# Fitting an antibody to phage tail assembly chaperone G

The target is phage tail assembly chaperone G from Lactobacillaceae, or possibly one domain of it. The site is a largely helical surface with adjoining loops, and the binder is an antibody Fv. All structures and binding outcomes here are computed, not measured.

Target sequence: MTKRIELKLKDKNGKTKTYVQTTITARKRLEFLDFDTAARKATYNMKQFYEEEVRLVANLFANKGVTEDMIWDGMNALTMDDELQVIINAVTGADSPNWNPVDPSVLETLETVSTD

Starting design: VH: QVQLQESGPGLVKPSETLSLTCTVSGGPVLSPRYDWGWIRQPPGKGLEWIGSISFVANTDYNPSLKSRVTISVDTSKNQFSLKMNSMTAADTAVYYCARLKFEFKESDEDPGQYFFDYWGQGTLVTVSS VL: QSALTQPPSVSGAPGQRVAISCTGSSAYLGDDNYVHWYQQLPRTAPKLLIYGTSKRASGVPDRFSGSQSGTSASLVITGLQPEDEADYFCQSSNLDTFVHVFGTGTKVTVL

Computed backbone of the complex, before any changes:
């Protein structure tokens, strides 16, 4: 079964367009894991957090012609968190019924160090 | 307002696996700025963090428990869960689920911070024959 | 050895001031760490009291305050009330390992 990831954006004319991605590379997944690590280390202020999140999502759909500006202009700010989180869940696999959390060895830069 | 509720068995036999579920209401279980954690408290003792799951479903575990613990998420039910293998009498405790909030920094040099801002009521798990 | 250490108990009469210390290694209590405090009333879940070392959670009275200096943090209760009789825990996190630790706990007794 082919997994579909959908991004819905309003264009300049107010029409909603749906962009579809069916292929997620391991590289793309790793980029979202690196984003998680950076956010958890408080690397970003709120603006920088959303800028990076939008950059990653736009890049996920870059082969469909999606740009960062299309997301900034085409999403409702009041629902943007929920809409982007659905996409993030799909990239990481968290929305799969049989999915388990990412193996800690894949997160070698994020692995918890044992304390004495 | 976010609310958390633990559910699961109150009695577990030695060597068996504990399975607990936390149901989250008032917000999605995977969202920016929040991890979700399990904490336990043996009767009359202090608090021990067991593990947490991030907004991208990554997990972190207490190193002393890591070999026995799995935390998972079910976004369709808005729940996260704890499994702990090989239970012993020493694992008898009240088990809490809690939301772990992180704060955005004010400047590039500020450290991050994590604190548990909402807790479930807790559920007692007794390990006994 | 515990990562965060608190005195087992402190006591005071109503209206008095009590202070609870939380000490630990620089991995959990240094310039790069904030300390948080929780109140646990008898037979209840812990409740966030102080976060970011000194910020009061919603609904927490002014008589609770927090501070940090070096590898030590302090929770101070002024104007001690009977309802303040509870267990108090500090908490911090190592941001390199994402390990979260609680202090050993302090029972406050109101005499």

Numbering runs sequentially along each chain. Initially, the antibody's CDR-H2 loop covers target Asp36, several loops converge on target Arg40, and heavy-chain Pro32, Phe55 and Phe104 gather around target Phe49. Each trial modifies the parent, meaning the best design so far, and is compared with it.

## The rim and the charges around target Arg40

What happens with light-chain Tyr28Arg? This CDR-L1 tyrosine has no consistent contact with the target.

Result: The variant ranks about level with the parent, which stays. Arginine finds no steady partner either, so its charge probably has little to act on, although heavy-chain Ser54 gains contact with target Arg40.

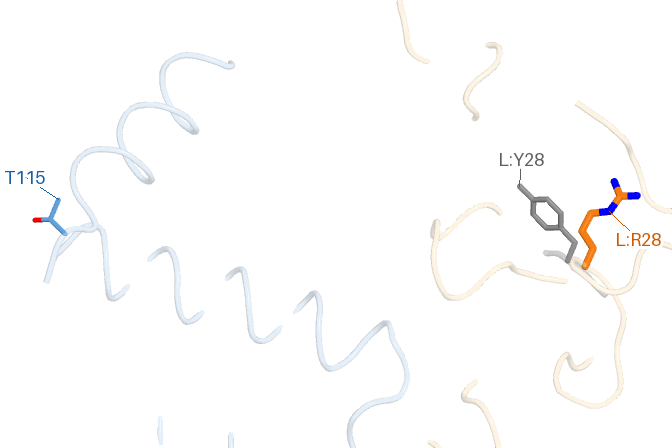
Light-chain Tyr28Arg, with the old side chain in gray, the new one in orange and target Thr115 in blue. These views use one predicted model apiece and draw its polar contacts as dashes; some don't hold up in repeat predictions, and the text doesn't count them.

What does heavy-chain Asp60Ser do? The CDR-H2 aspartate forms a salt bridge with target Arg40.

Result: The ranking is essentially unchanged, and aspartate stays. The serine cannot be placed reliably, but the tie suggests that this salt bridge contributes little overall.

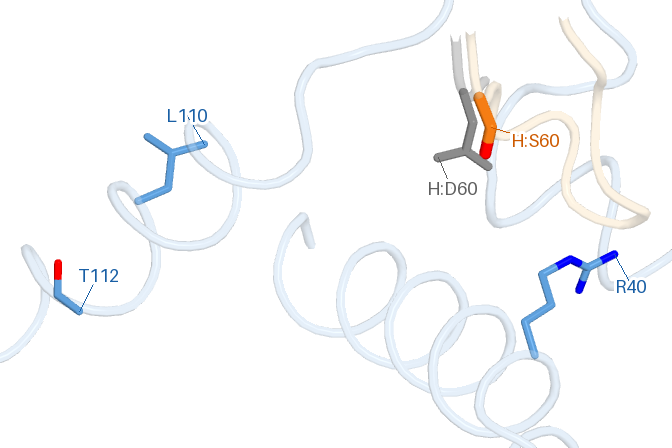
Heavy-chain Asp60Ser with target Arg40, Leu110 and Thr112.

How does heavy-chain Arg33Val fare? This CDR-H1 arginine only grazes target Met46.

Result: It performs comparably in silico and is not kept. Valine has no steady target contact. Elsewhere, heavy-chain Val56, Val73 and Thr75 gain contacts with target Leu33, Trp99 and Ala94 respectively, while heavy-chain Phe102 leaves target Ala39. These shifts may offset one another.

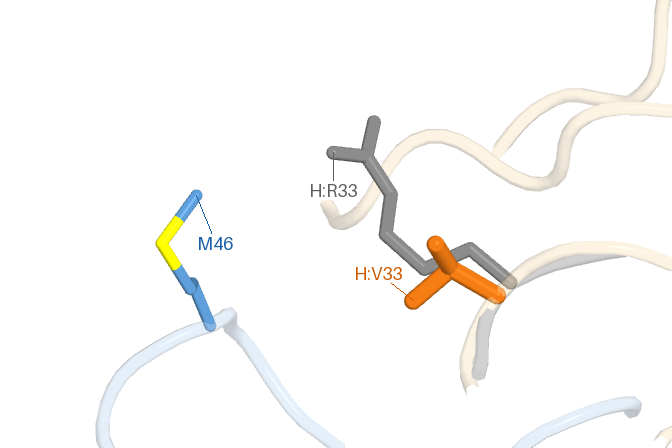
Heavy-chain Arg33Val with target Met46.

What about heavy-chain Arg33Gly together with Asp35Leu? In CDR-H1, the arginine brushes target Met46 and the aspartate makes a salt bridge with target Arg40.

Result: The pair outperforms the parent in silico and is carried forward. Glycine has no steady contact, leucine rests against target Arg40, and heavy-chain Asn58 gains packing and a hydrogen bond to the backbone at target Leu33. Arginine has a hydrocarbon stem that leucine can cover without the cost of burying another charge. That may help here, but neither replacement is tested alone.

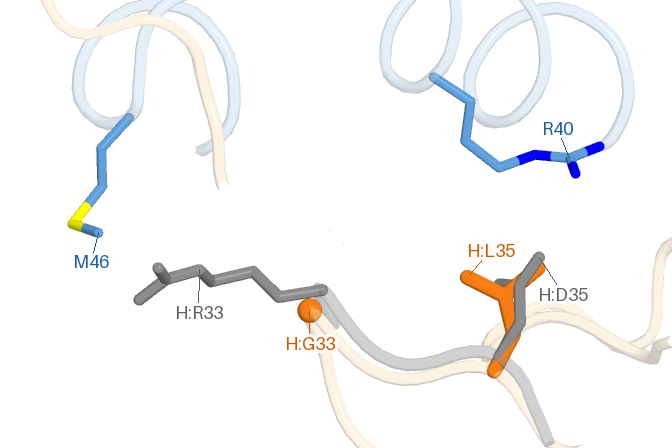
Heavy-chain Asp35Leu and Arg33Gly with target Arg40 and Met46.

## CDR-H1 and CDR-L3

What follows from heavy-chain Leu30Val? The CDR-H1 leucine lies against target Gln85.

Result: This design ranks far worse, so leucine stays. The shorter, beta-branched valine might lose reach or disturb the loop, but its placement is too uncertain to tell.

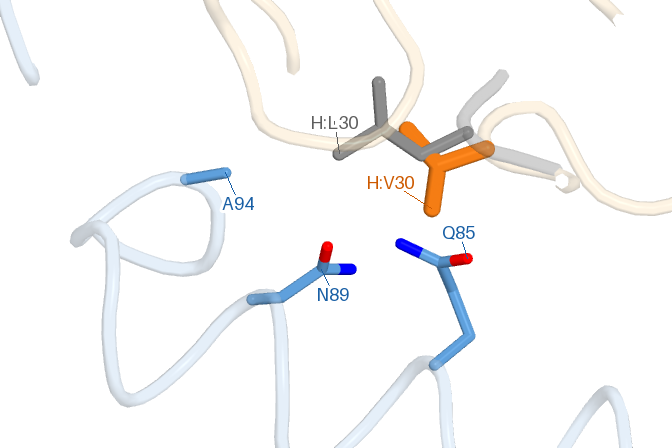
Heavy-chain Leu30Val with target Gln85, Asn89 and Ala94.

How does the design respond to light-chain His100Ile? This CDR-L3 histidine makes no lasting target contact.

Result: It ranks better and becomes the parent. Isoleucine makes no lasting contact either. Heavy-chain Lys105 meets target Asn45 and recovers a hydrogen bond to the target Thr43 backbone seen in the starting design, while heavy-chain Asn58 loses its bond to the target Leu33 backbone. The effect is presumably indirect, perhaps through loop support.

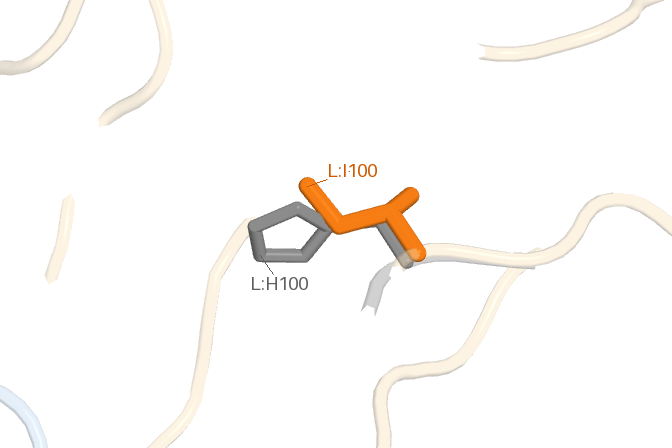
Light-chain His100Ile, with no target residue near enough to draw.

## CDR-H3 and its neighbouring loops

What is the effect of heavy-chain Tyr114Leu? The CDR-H3 tyrosine sits against target Arg40 and hydrogen-bonds to its backbone.

Result: The leucine variant outperforms the parent in silico and takes its place. Packing against target Arg40 persists without the hydrogen bond, and heavy-chain Lys105 loses contact with target Asn45. A smaller aliphatic side chain may fit beside the arginine more comfortably than a ring.

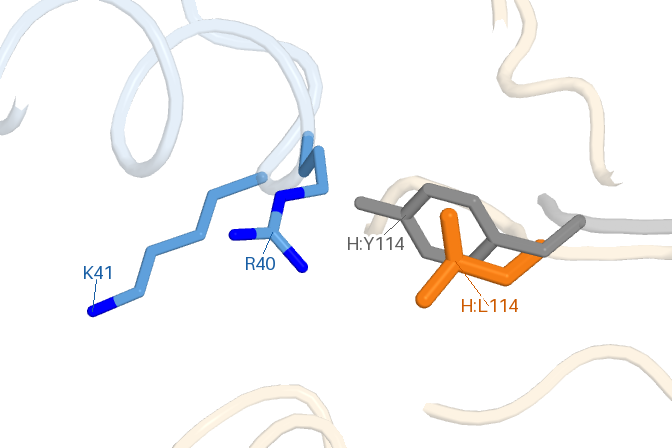
Heavy-chain Tyr114Leu with target Arg40 and Lys41.

What do heavy-chain Pro111Leu and Gly112Pro do together? Both original CDR-H3 residues skim target Ala42, and the glycine also skims target Arg40 and Lys41.

Result: The ranking hardly moves, and the parent stands. Leucine remains in marginal contact with target Ala42, while the new proline settles against target Lys41 and Ala42. Heavy-chain Lys105 loses its contacts with target Thr43 and Tyr44, possibly cancelling that gain.

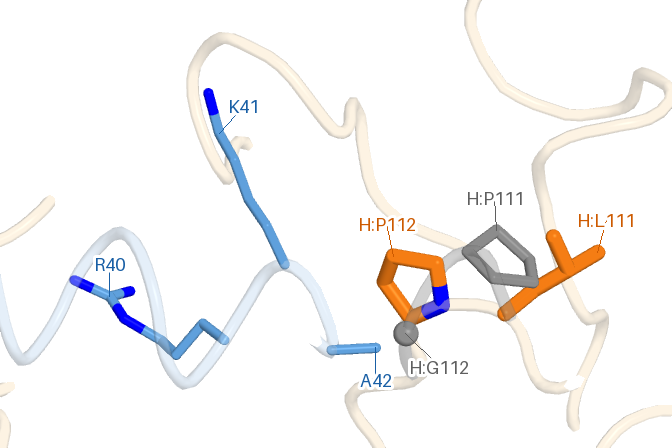
Heavy-chain Pro111Leu and Gly112Pro with target Arg40, Lys41 and Ala42.

How do heavy-chain Gly33Lys and Ala57Gly fare? The glycine lightly touches target Phe49, and the CDR-H2 alanine grazes target Thr92, Ala94 and Pro101.

Result: They underperform by a wide margin in silico and are dropped. Lysine just reaches target Tyr50, and the new glycine brushes target Trp99 and Pro101. Heavy-chain Phe55 loses target Phe49, while heavy-chain Val56 trades target Ile88 for Thr92. Glycine's flexibility may unsettle CDR-H2, though the lysine could also be responsible.

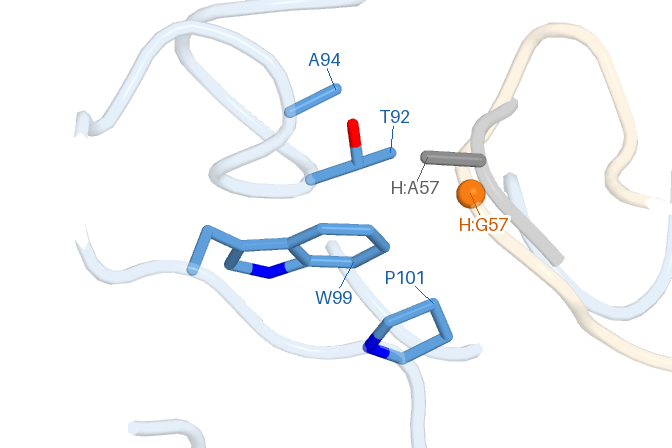
Heavy-chain Ala57Gly with target Thr92, Ala94, Trp99 and Pro101.

What happens with heavy-chain Phe102Leu? This CDR-H3 ring contacts target Ala39, Arg40 and Phe49.

Result: The replacement ranks worse and is set aside. Leucine retains only target Ala39. Heavy-chain Lys105 also loses target Ala42, and heavy-chain Leu114 loses target Arg40. The broad ring probably spans a space that leucine cannot fill.

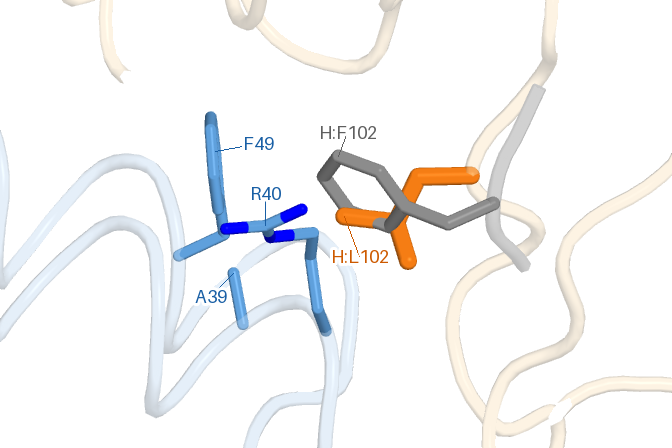
Heavy-chain Phe102Leu with target Ala39, Arg40 and Phe49.

What comes of combining heavy-chain Ala57Gly and Leu114Phe? The alanine skims target Thr92, Ala94 and Pro101, while the leucine leans on target Arg40.

Result: The combination ranks far worse, leaving the parent in place. Phenylalanine still meets target Arg40, and glycine grazes target Trp99, Pro101 and Val102. Heavy-chain Ile53 gains contact with target Pro101, as does heavy-chain Asn58 with target Leu33 and Asp36. However, heavy-chain Val56 again loses target Ile88, suggesting an unfavourable shift in CDR-H2.

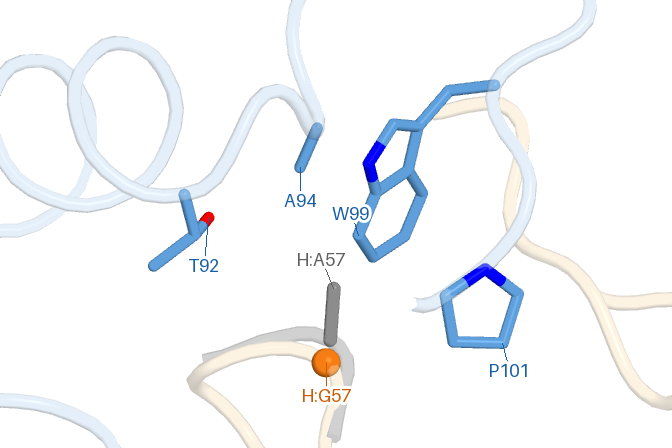
Heavy-chain Ala57Gly beside target Thr92, Ala94, Trp99 and Pro101.

What does heavy-chain Leu114Phe do alone? The parent's leucine rests on target Arg40.

Result: It underperforms in silico, and leucine stays. The ring keeps that contact and heavy-chain Lys105 gains target Asn45, so contacts alone do not explain the decline. As with tyrosine, aromatic bulk may fit less well. The larger drop in the previous trial suggests that heavy-chain Ala57Gly adds its own cost.

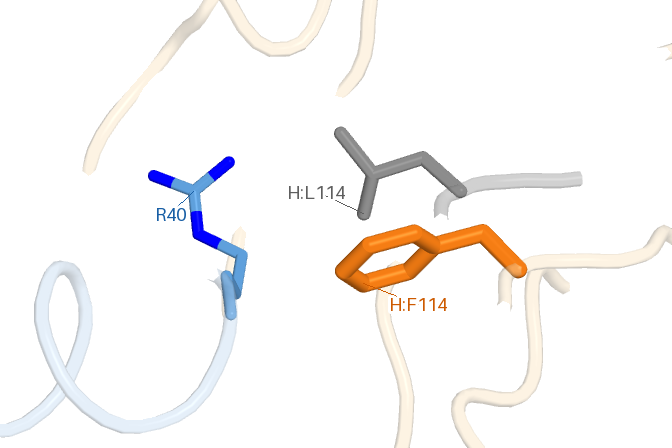
Heavy-chain Leu114Phe with target Arg40.

## Along the target helix from Leu33 to Lys41

How does heavy-chain Asn58Tyr compare? The CDR-H2 asparagine touches target Leu33 and hydrogen-bonds to target Asp36.

Result: Tyrosine ranks worse and is not adopted. It contacts target Leu33 and Pro104 but lacks the hydrogen bond, and heavy-chain Val56 loses target Ile88. A compact amide seems better placed to satisfy the target's aspartate.

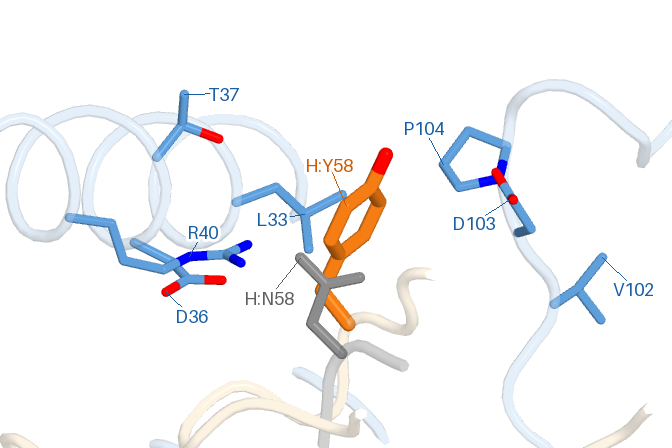
Heavy-chain Asn58Tyr with target residues including Leu33, Asp36 and Pro104.

What about heavy-chain Leu114Trp with light-chain Phe98Asn? The leucine contacts target Arg40, and the CDR-L3 phenylalanine lies across target Thr37, Arg40 and Lys41.

Result: In silico, this pair greatly underperforms the parent, which is retained. Both new side chains contact only target Arg40. Heavy-chain Pro32 trades target Phe49 for Glu53 and Asp81, heavy-chain Phe55 shifts its packing from target Asp36 to Gln85, and heavy-chain Phe102 loses target Ala39. Tryptophan's bulk, the missing light-chain ring or both may displace the interface.

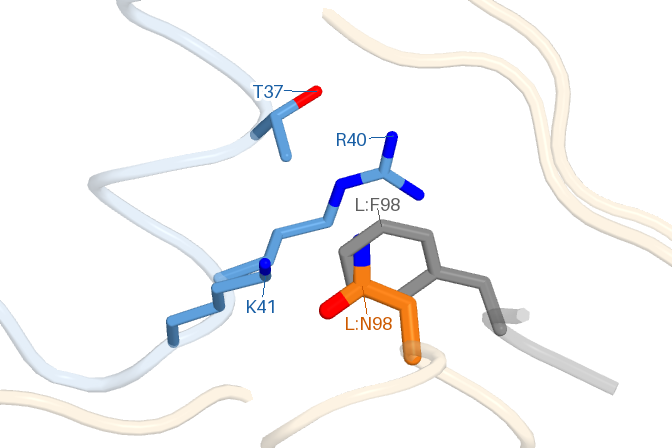
Light-chain Phe98Asn with target Thr37, Arg40 and Lys41.

## The whole interface

The best design carries heavy-chain Arg33Gly, Asp35Leu and Tyr114Leu, plus light-chain His100Ile. It ranks far better than the start, and its interface is predicted with moderate confidence.

Final design: VH: QVQLQESGPGLVKPSETLSLTCTVSGGPVLSPGYLWGWIRQPPGKGLEWIGSISFVANTDYNPSLKSRVTISVDTSKNQFSLKMNSMTAADTAVYYCARLKFEFKESDEDPGQLFFDYWGQGTLVTVSS VL: QSALTQPPSVSGAPGQRVAISCTGSSAYLGDDNYVHWYQQLPRTAPKLLIYGTSKRASGVPDRFSGSQSGTSASLVITGLQPEDEADYFCQSSNLDTFVIVFGTGTKVTVL

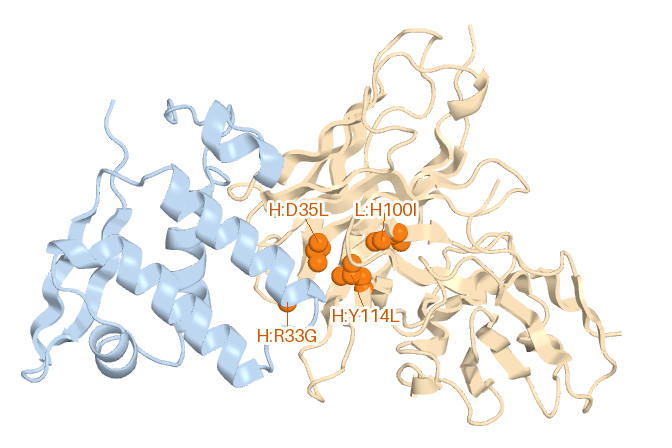
The final complex, with the target in pale blue, the binder in pale orange and the changed side chains as orange spheres.

The predictions favor nonpolar packing around target Arg40: leucine over an aromatic ring at heavy-chain 114, and phenylalanine at heavy-chain 102, which also reaches target Phe49. Heavy-chain Leu35 and light-chain Phe98 fit this pattern, though their evidence comes from paired replacements. Away from direct contact, isoleucine is preferred to histidine at light-chain 100.

The modelled interface also rests on heavy-chain Pro32, Phe55 and Phe104 around target Phe49, and on heavy-chain Leu30 against target Gln85. Small polar side chains, heavy-chain Ser54 and Asn58, hydrogen-bond to target Asp36, while heavy-chain Lys105 engages the target loop at Thr43 and Tyr44.

In the heavy chain, the predictions argue against valine at 30, leucine at 102, tyrosine at 58 and probably glycine at 57. Every variant that loses the contact between heavy-chain Val56 and target Ile88 ranks worse, so that hydrophobic packing looks worth preserving.